Mutations in an antibody Fv designed against a Bacillales DNA methyltransferase

Target sequence: MDEELRESILGALEQVIDPELGIDIVNLGLVYDLDLDDSGKCTVTMTLTAMGCPLAGVIVDQVQTALRDLPEVKETEVNIVWNPPWSKDRLSRYAKIALGIS

Starting Fv sequence: VH: QVQLVQSGAEVKKPGASVKVSCKASGYTFESYDMHWVRQAPGQGLEWMGRIILVLGIAKYAPRLQDRVTMTRDTSTSTVYMELSSLRSEDTAVYYCARYDDDGPGLAYWGQGTTVTVSS VL: DVVMTQSPLSLPVTLGQPASISCKSSQSLQLSSGTNLLNWFQQRPGQSPRRLIYEASNRASGVPDRFSGSGSGTDFTLKISRVEAEDVGVYYCMQVSTVPRTFGQGTRLEIK

This is the structural model for those sequences.
């Protein structure tokens, strides 16, 4: 996947807001990997800040919706992984300021 | 294996504050959020809020957000819920509860802490 | 807030007979995937709540198979195929779609 397409996919994923934190999943550092195969299947490998989160399904639904409008993406698969564990060091500077974390 | 053990019963006067503890064991403490739910005598369940333990950030039910504070101490695997400006309608059993791995839902509950607010 | 409405609020049942409890939400709990963010709990007298059903229809570990959940969108049902004496208690539905999380008023199941 070229860098321009990767940036477009990440830009679309910035529309996916964690409804409890009010911060997008990219700035929260939840997105671990992006892959797009020859058939147009985009695989988003991501994590959550807590296991068993009821918002997992909401976030997965929003990821699929956000990528639906990209012509290069024909299908989206979301893989939720727990390794490596998410840590607050993955927060962008913007997200740290917005959450009041030093 | 997973255990949530809460502090003992409290009797308080109106206008006071109460701080209930919930000590977790049998799992990786910061991997799960902790929720608080209360139940007034003879009444249903009311969700009070939750704390994201890895961040130390809480989200509260709007009805309570001016009076409730949730904190944690990771060194002791303990979560605290403090409710201030107590009223008689705050008389309830207070529960801490945690989700499971299999999906959304409060799978593990503490034994409950009775808080009585009387003059 | 999403309002969860249970009916009936009181449910006397003869031992060995079926029981059915309705839960209605003021807005859809269904994701585009088809998943419904609705849980059911049992609270026996003097005990903490116990989760019975998650995602509307999935039985939690250790819950007897006489308990089943069904429904989608705004309308959900908990069924007990054959009520046993240990089933006495109050049953709650809970939505986990939005904050604040909200419960139904509860349905008190009693043996008559």
């Amino acid at each position: 996947m070229d860098e321009e397409l990767r940036e477009s996919i990440l830009g679309a994923l910035e529309q996916v807001i964690d409804p409890e934190l009010g911060i997008d999943i990219v700035n929260l550092g939840l997105v671990y990997d992006l892959d797009l195969d020859d058939s147009g299947k985009c695989t988003v490998t991501m994590t959550l800040t807590a296991m068993g989160c009821p918002l997992a399904g909401v976030i997965v639904d929003q990821v699929q919706t956000a990528l639906r409008d990209l012509p290069e993406v024909k299908e989206t698969e979301v893989n939720i992984v727990w390794n490596p564990p998410w840590s607050k060091d993955r927060l962008s500077r913007y997200a740290k300021i917005a959450l009041g974390i030093s | 294996q997973v255990q949530l053990v809460q502090s003992g019963a409290e009797v308080k006067k109106p206008g006071a504050s109460v701080k209930v503890s919930c000590k977790a064991s049998g799992y990786t403490f910061e991997s799960y959020d902790m929720h608080w739910v209360r139940q007034a005598p003879g009444q249903g369940l009311e969700w009070m809020g939750r704390i994201i333990l890895v961040l130390g950030i809480a989200k509260y039910a709007p009805r309570l957000q001016d009076r409730v504070t949730m904190t944690r101490d990771t060194s002791t695997s303990t979560v605290y819920m403090e409710l201030s400006s107590l009223r008689s309608e705050d008389t309830a059993v207070y529960y801490c509860a945690r989700y499971d791995d299999d999906g959304p839902g409060l799978a593990y509950w503490g034994q409950g802490t009775t808080v009585t607010v009387s003059s | 807030d999403v309002v969860m409405t249970q009916s009936p609020l009181s449910l006397p049942v003869t031992l060995g007979q079926p029981a059915s409890i309705s839960c209605k939400s003021s807005q859809s709990l269904q994701l585009s995937s088809g998943t419904n963010l609705l849980n059911w709990f049992q609270q026996r007298p003097g005990q903490s709540p116990r989760r019975l059903i998650y995602e509307a229809s999935n039985r939690a570990s250790g819950v007897p198979d006489r308990f089943s959940g069904s429904g989608s969108g705004t309308d959900f049902t908990l069924k007990i195929s054959r009520v046993e004496a240990e089933d006495v208690g109050v049953y709650y539905c809970m939505q986990v779609s939005t904050v604040p999380r909200t419960f139904g008023q509860g349905t008190r199941l009693e043996i008559k």

The target is a DNA methyltransferase from Bacillales. Heavy- and light-chain residues of the binder carry the prefixes H: and L:, and target residues carry none. Numbering runs sequentially along each chain, without an antibody scheme. All structures and outcomes here come from prediction, and none has been confirmed by experiment.

The site consists mostly of loops. In the starting model, H:S31 and H:Y32 meet M51, H:Y99 lies along G52, C53 and P54, and H:P104 and L:V96 also contact P54. The acidic E20 forms salt bridges with H:R50 and L:R101. Aliphatic side chains of CDR-H2 cover L21, W86, L99 and I101, while CDR-L1 reaches a helix bearing G57, V58 and D61. Each candidate is made from and compared with the baseline, the best design up to that point.

1. H:L55Y + L:V99A underperforms the starting design by a wide margin in silico and is discarded. H:L55, in CDR-H2, originally rests against W86, and L:V99, in CDR-L3, against E20. The mutant cannot be placed reliably on the target, so its contacts are unknown. Tyrosine may be too bulky beside W86, or alanine too short to reach E20, but the two effects cannot be separated.

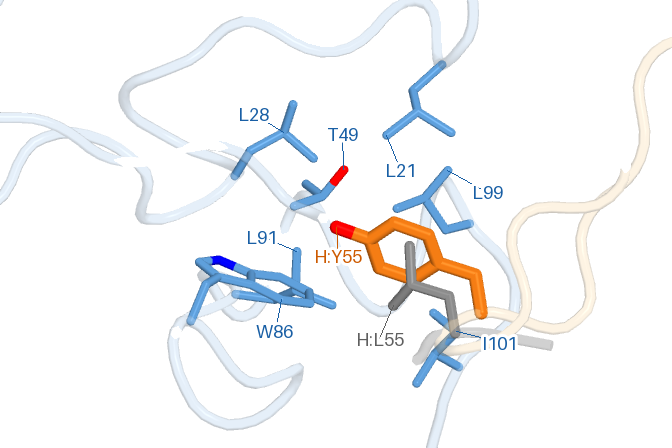
H:L55Y near L21, W86, L99 and I101, with the old side chain in gray, the new one in orange and target residues in blue. Here and below, any dashes link polar atoms that lie close in one sampled model; some don't hold up in repeat predictions, and the text doesn't count them.

2. H:I52L outperforms the starting design in silico and becomes the baseline. Isoleucine at this CDR-H2 position contacts L21, whereas leucine reaches both L21 and T49. Moving the branch one carbon away from the backbone probably improves the fit without changing the chemistry. The gain comes even though H:I57 loses I101 and H:D33 now lies near the like-charged E20.

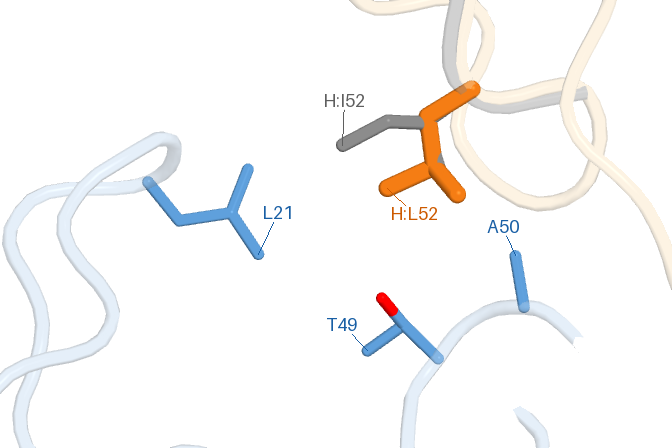
H:I52L beside L21, T49 and A50.

3. H:L55Y + L:V96Y strongly underperforms in silico, and the baseline stands. Beforehand, H:L55 touches W86 and I101, and L:V96 of CDR-L3 sits against P54. With the two tyrosines, no dependable binding mode emerges. H:L55Y is shared with candidate 1, which casts suspicion on it, although either ring could crowd a space previously filled by a smaller aliphatic group.

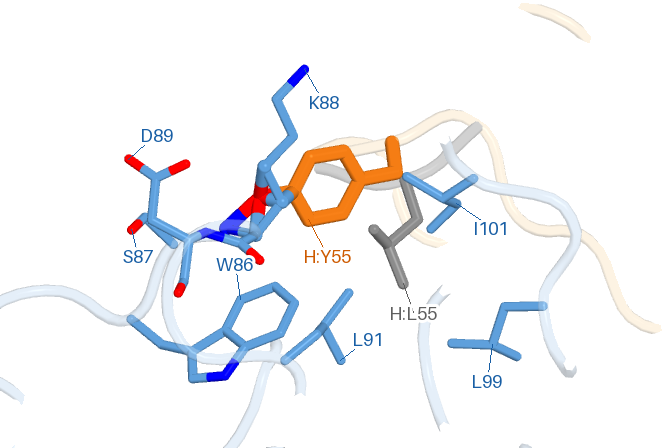
H:L55Y with W86, K88, L99 and I101.

4. With H:L52Y + H:D101W + L:L31V + L:V99K, the design falls far below the baseline in silico and is dropped. The mutations alter the contacts of H:L52 with L21 and T49, L:L31 with G57 and V58, and L:V99 with E20, as well as the marginal approach of H:D101 to M51. Lysine could in principle pair with E20, but the modelled complex is too uncertain to show this or to single out a cause.

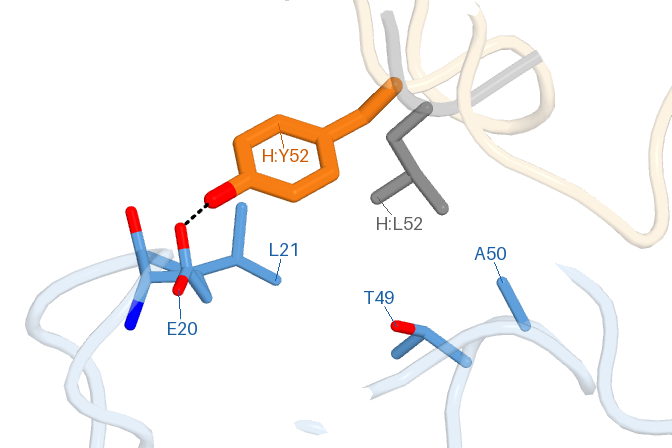
H:L52Y among E20, L21, T49 and A50.

5. H:S31D performs on a par with the baseline in silico and is not adopted. Serine and aspartate at this CDR-H1 position both lie against M51 and hydrogen-bond to it, backbone to backbone. That bond needs no particular side chain, which may explain why the added charge matters so little.

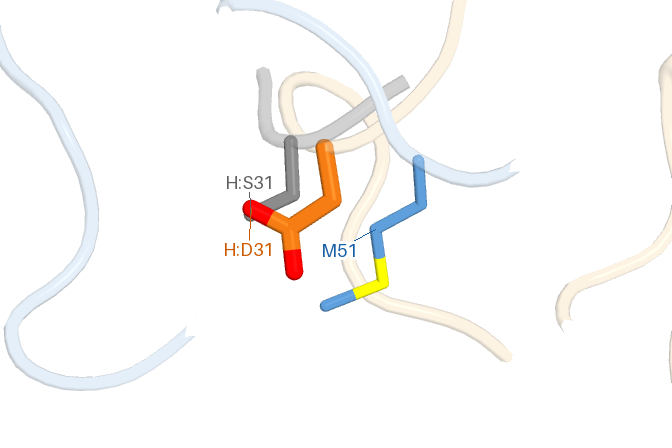
H:S31D next to M51.

6. H:L55I leaves performance in silico essentially unchanged, so the baseline keeps leucine. Isoleucine contacts W86 and I101 just as leucine does. This hydrophobic patch appears to accept either branching pattern in a side chain of this size.

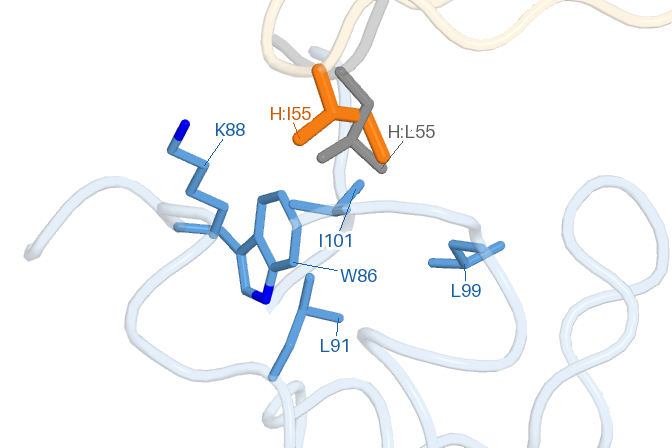
H:L55I facing W86, K88, L99 and I101.

7. The combination H:S31A + H:L52I + H:D100E + L:R101L underperforms severely in silico and is rejected. Its position on the target is unresolved. In the baseline, H:S31 bonds to M51, H:L52 contacts L21 and T49, H:D100 grazes G52, and L:R101 forms a salt bridge with E20. Reversing the gain at H:52 and offering the E20 carboxylate a nonpolar leucine are both plausible costs, but their shares are unknown.

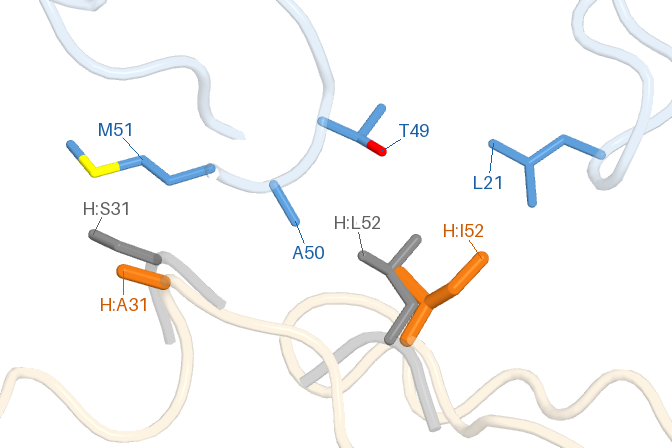
H:L52I and H:S31A with L21, T49, A50 and M51.

8. H:D100E roughly matches the baseline in silico and does not replace it. Either acid at this CDR-H3 position only brushes G52. The extra methylene preserves the charge and finds no new partner, as might be expected at the edge of an interface.

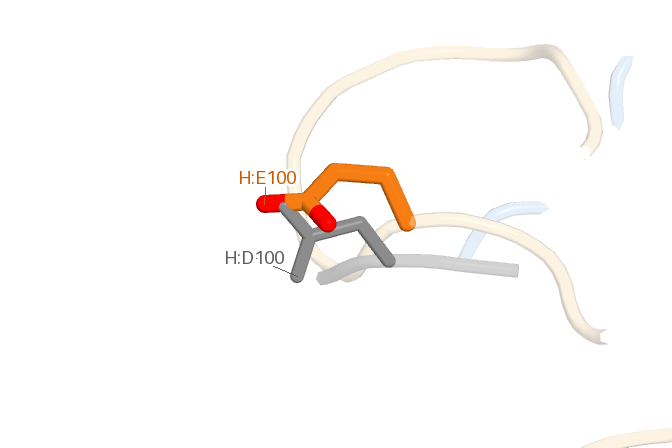
H:D100E, with no target residue close enough to be drawn.

9. H:S31D + H:L52N + H:L55I + H:D100E outperforms the baseline in silico, and all four mutations are carried forward. H:N52 trades leucine's packing against L21 and T49 for a hydrogen bond to the T49 backbone. H:I55 retains W86 and I101 and adds L21 and K88, while H:D31 and H:E100 behave like their predecessors. Nearby, H:V54 gains S87 and H:I57 loses L99. The other three mutations are each neutral alone, which points to H:L52N, though it may depend on them: asparagine could satisfy a polar backbone group while H:I55 takes over covering L21.

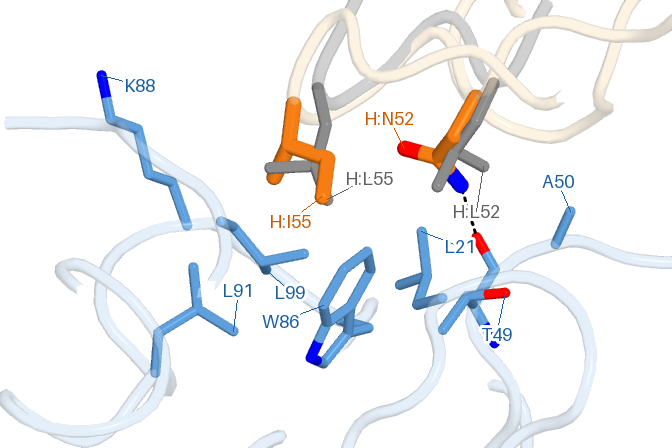
H:L55I and H:L52N near L21, T49, W86 and K88.

10. H:I57W underperforms the new baseline heavily in silico and is set aside. The isoleucine, in CDR-H2, lies against L21 and I101, whereas the tryptophan variant yields no trustworthy complex. Both residues are hydrophobic, so the size and rigid shape of the indole are the likely problem.

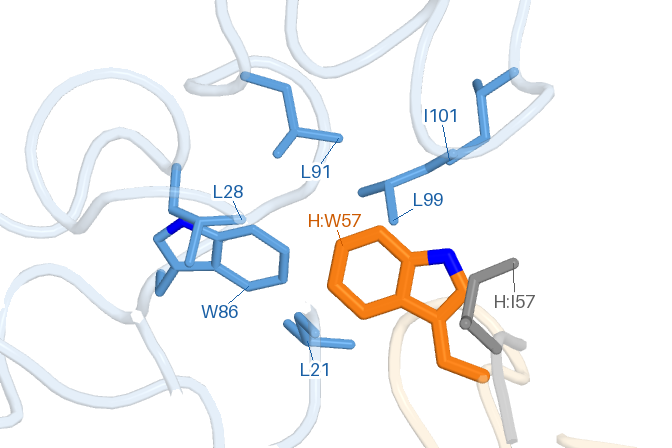
H:I57W alongside L21, W86, L99 and I101.

11. H:N52M brings a large decline in silico, and asparagine stays. Methionine fits against L21 and T49, but the hydrogen bond to the T49 backbone disappears. H:V54 also loses S87 and H:I55 loses L21, and added contacts of H:I57 with L99 and L:V99 with E20 do not compensate. As a single mutation, this shows that H:52 matters and suggests that a directed polar bond serves better here than nonpolar packing.

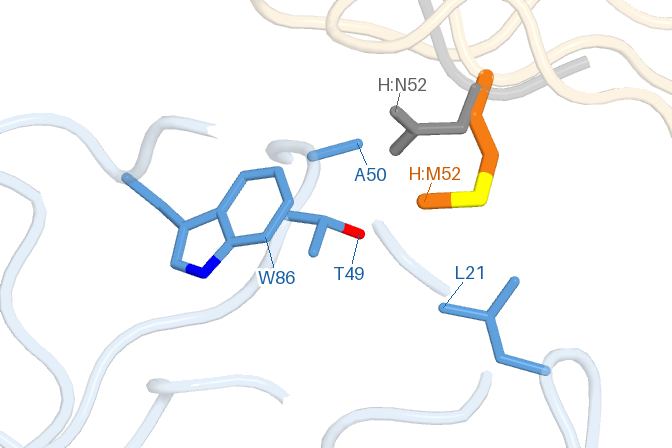
H:N52M with L21, T49, A50 and W86.

12. H:N52I + H:I55L, which restores two starting residues, greatly underperforms in silico and is not kept. H:I52 touches L21 without bonding to T49, and H:L55 holds W86 but gives up L21, K88 and I101. As in candidate 11, S87 is released while H:I57 gains L99 and L:V99 gains E20. The recurring pattern suggests that H:N52 helps set how the whole loop sits.

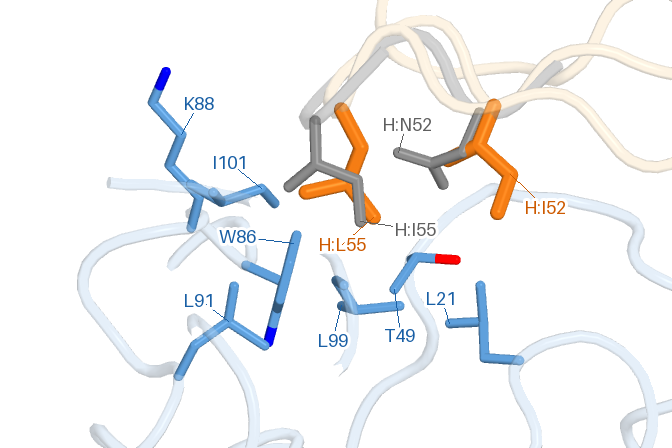
H:I55L and H:N52I beside L21, T49, W86, K88 and I101.

13. H:L106F + L:R101Y outperforms in silico, and the pair enters the baseline. In CDR-L3, tyrosine replaces arginine's salt bridge to E20 with a hydrogen bond and also lies against P54 and L55 of the target. It thus serves a polar and a nonpolar surface together, while H:R50 still pairs with the charge of E20. Elsewhere, H:Y32 gains G52, H:K59 meets E20 and H:N52 adds a hydrogen bond to T49. Packing is lost between H:D31 and M51, H:V54 and S87, and H:P104 and P54. Neither residue at H:106 in CDR-H3 contacts the target consistently, so tyrosine is the more obvious explanation, but an indirect contribution from phenylalanine remains possible.

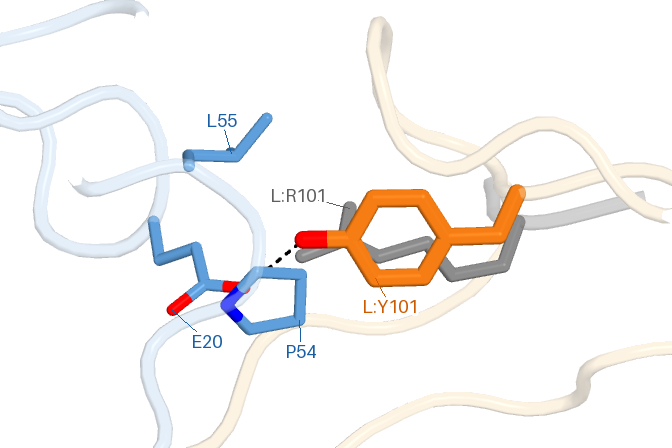
L:R101Y with target residues E20, P54 and L55.

14. L:V96W underperforms by a large margin in silico, leaving the baseline intact. Valine and tryptophan both contact P54. H:Y32 loses G52, while H:D31 gains packing with M51 and H:D33 with A50. These modest shifts do not explain so large a loss, although the indole may be too big to sit comfortably beside the proline.

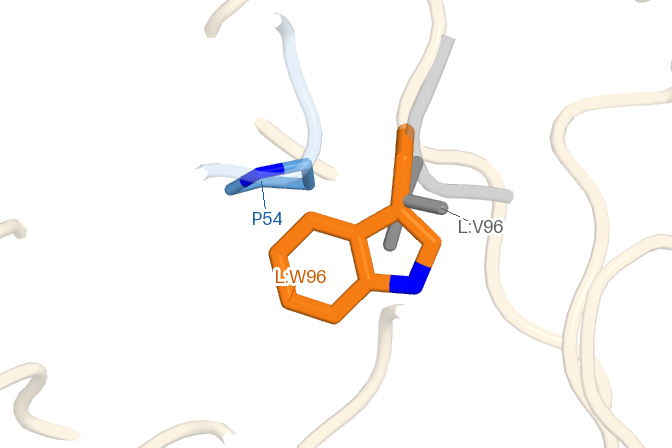
L:V96W next to P54.

15. For H:D33E + H:I57V + H:E100Q + H:D101Y, performance in silico drops steeply, and none of the mutations is retained. In the baseline, H:D101 of CDR-H3 contacts M51 and hydrogen-bonds to the G52 backbone. Tyrosine abandons both for W82, and H:N52 also loses its bond to the T49 backbone. H:E33 reaches A50 but remains near the like-charged E20, H:V57 keeps L21 and adds L99, and H:Q100 loses the faint contact with G52. The missing backbone bonds are a plausible cause, though no single mutation can be blamed.

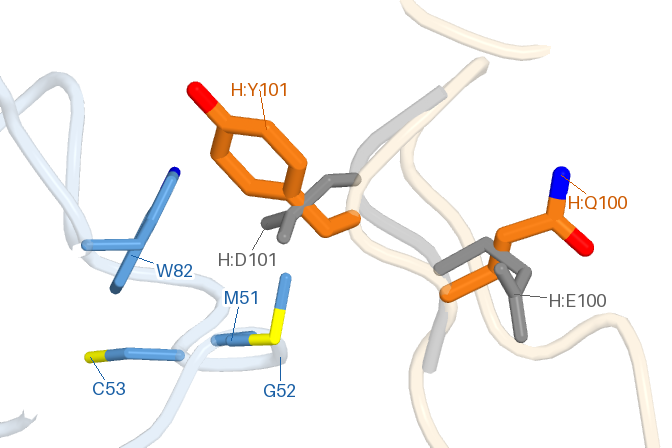
H:D101Y and H:E100Q near M51, G52, C53 and W82.

16. L:L31M + L:S32H markedly underperforms in silico and is discarded. In CDR-L1, methionine keeps leucine's contacts with G57 and V58 and extends to D61. Histidine leans on D61 and bonds to it through its own backbone, but serine's side-chain hydrogen bond is gone. H:I57 also loses L21. The helix may prefer a small hydroxyl beside D61 to the added bulk of these two residues.

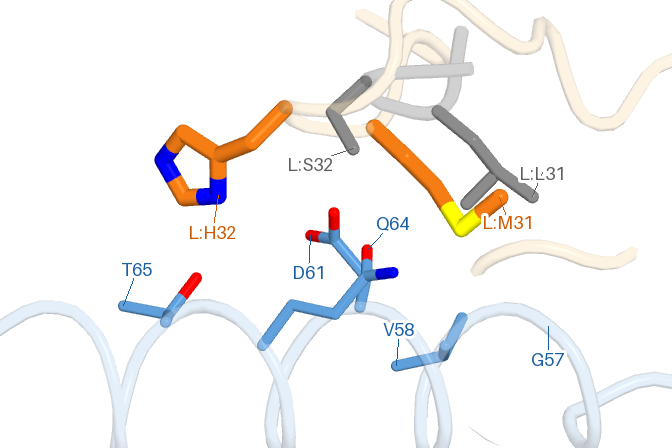
L:L31M and L:S32H with G57, V58, D61, Q64 and T65.

17. H:E100S underperforms the baseline in silico, so glutamate remains. Both side chains only skim G52, and the local contacts offer no explanation. The effect may be indirect: H:Y32 loses G52, H:K59 loses E20 and H:N52 loses its bond to the T49 side chain. New packing of H:D31 with M51, H:D33 with A50 and H:V54 with S87 does not make up the difference.

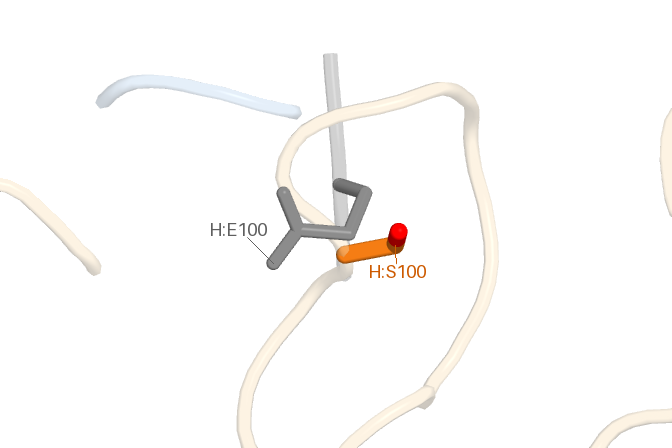
H:E100S, with no target residue near enough to appear.

18. L:L31N sharply underperforms in silico and is rejected. Leucine covers G57 and V58, whereas asparagine leaves them and makes only glancing contact with D61. H:D31 regains packing with M51 to no net benefit. The helix face formed by glycine and valine probably needs a nonpolar partner, which an amide of similar size cannot provide.

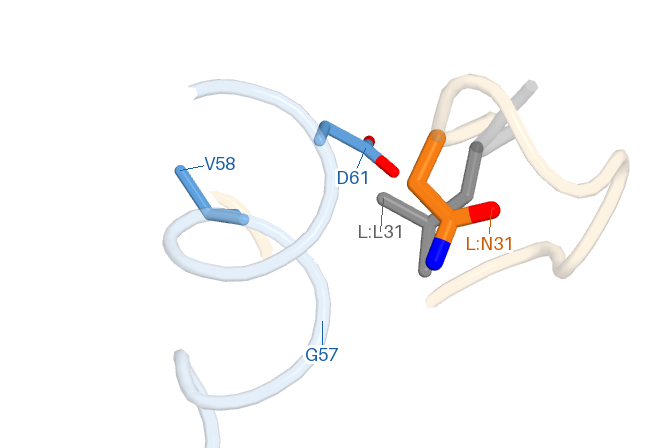
L:L31N beside G57, V58 and D61.

The best design overall is candidate 13, which far outperforms the starting Fv in silico. Relative to the start, it carries H:S31D + H:I52N + H:L55I + H:D100E + H:L106F + L:R101Y, and its interface is predicted with confidence.

Final Fv sequence: VH: QVQLVQSGAEVKKPGASVKVSCKASGYTFEDYDMHWVRQAPGQGLEWMGRINLVIGIAKYAPRLQDRVTMTRDTSTSTVYMELSSLRSEDTAVYYCARYEDDGPGFAYWGQGTTVTVSS VL: DVVMTQSPLSLPVTLGQPASISCKSSQSLQLSSGTNLLNWFQQRPGQSPRRLIYEASNRASGVPDRFSGSGSGTDFTLKISRVEAEDVGVYYCMQVSTVPYTFGQGTRLEIK

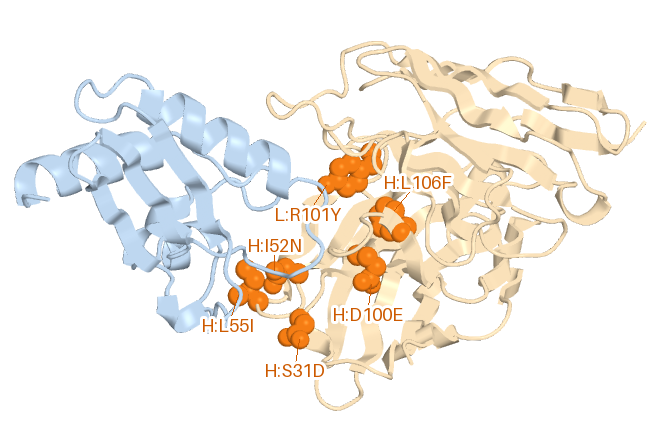
The whole final complex, with the target in pale blue, the binder in pale orange and side chains that differ from the start as orange spheres.

Against this target, the predictions favor a binder that hydrogen-bonds to exposed loop backbone. Asparagine at H:52 does so at T49, aspartate at H:101 at G52, and the main chain of H:31, whether serine or aspartate, at M51. Around E20, the favored arrangement combines a salt bridge from H:R50 with a tyrosine at L:101, tested only together with H:F106, that also covers target residues P54 and L55. H:Y99, H:H35 and a compact valine at L:96 complete the surroundings of P54.

On the hydrophobic surfaces, the predictions favor moderate aliphatic side chains: isoleucines at H:55 and H:57 for the patch around L21 and W86, and leucine at L:31 for G57 and V58, with serine at L:32 beside D61. An acid at H:100 is preferred to serine despite its slight contact. The changes to avoid are tryptophan at H:57 or L:96, methionine in place of H:N52, asparagine at L:31 and, less certainly because it appears only in combinations, tyrosine at H:55. Predicted binding here benefits more from matching each surface in size and polarity than from adding bulk.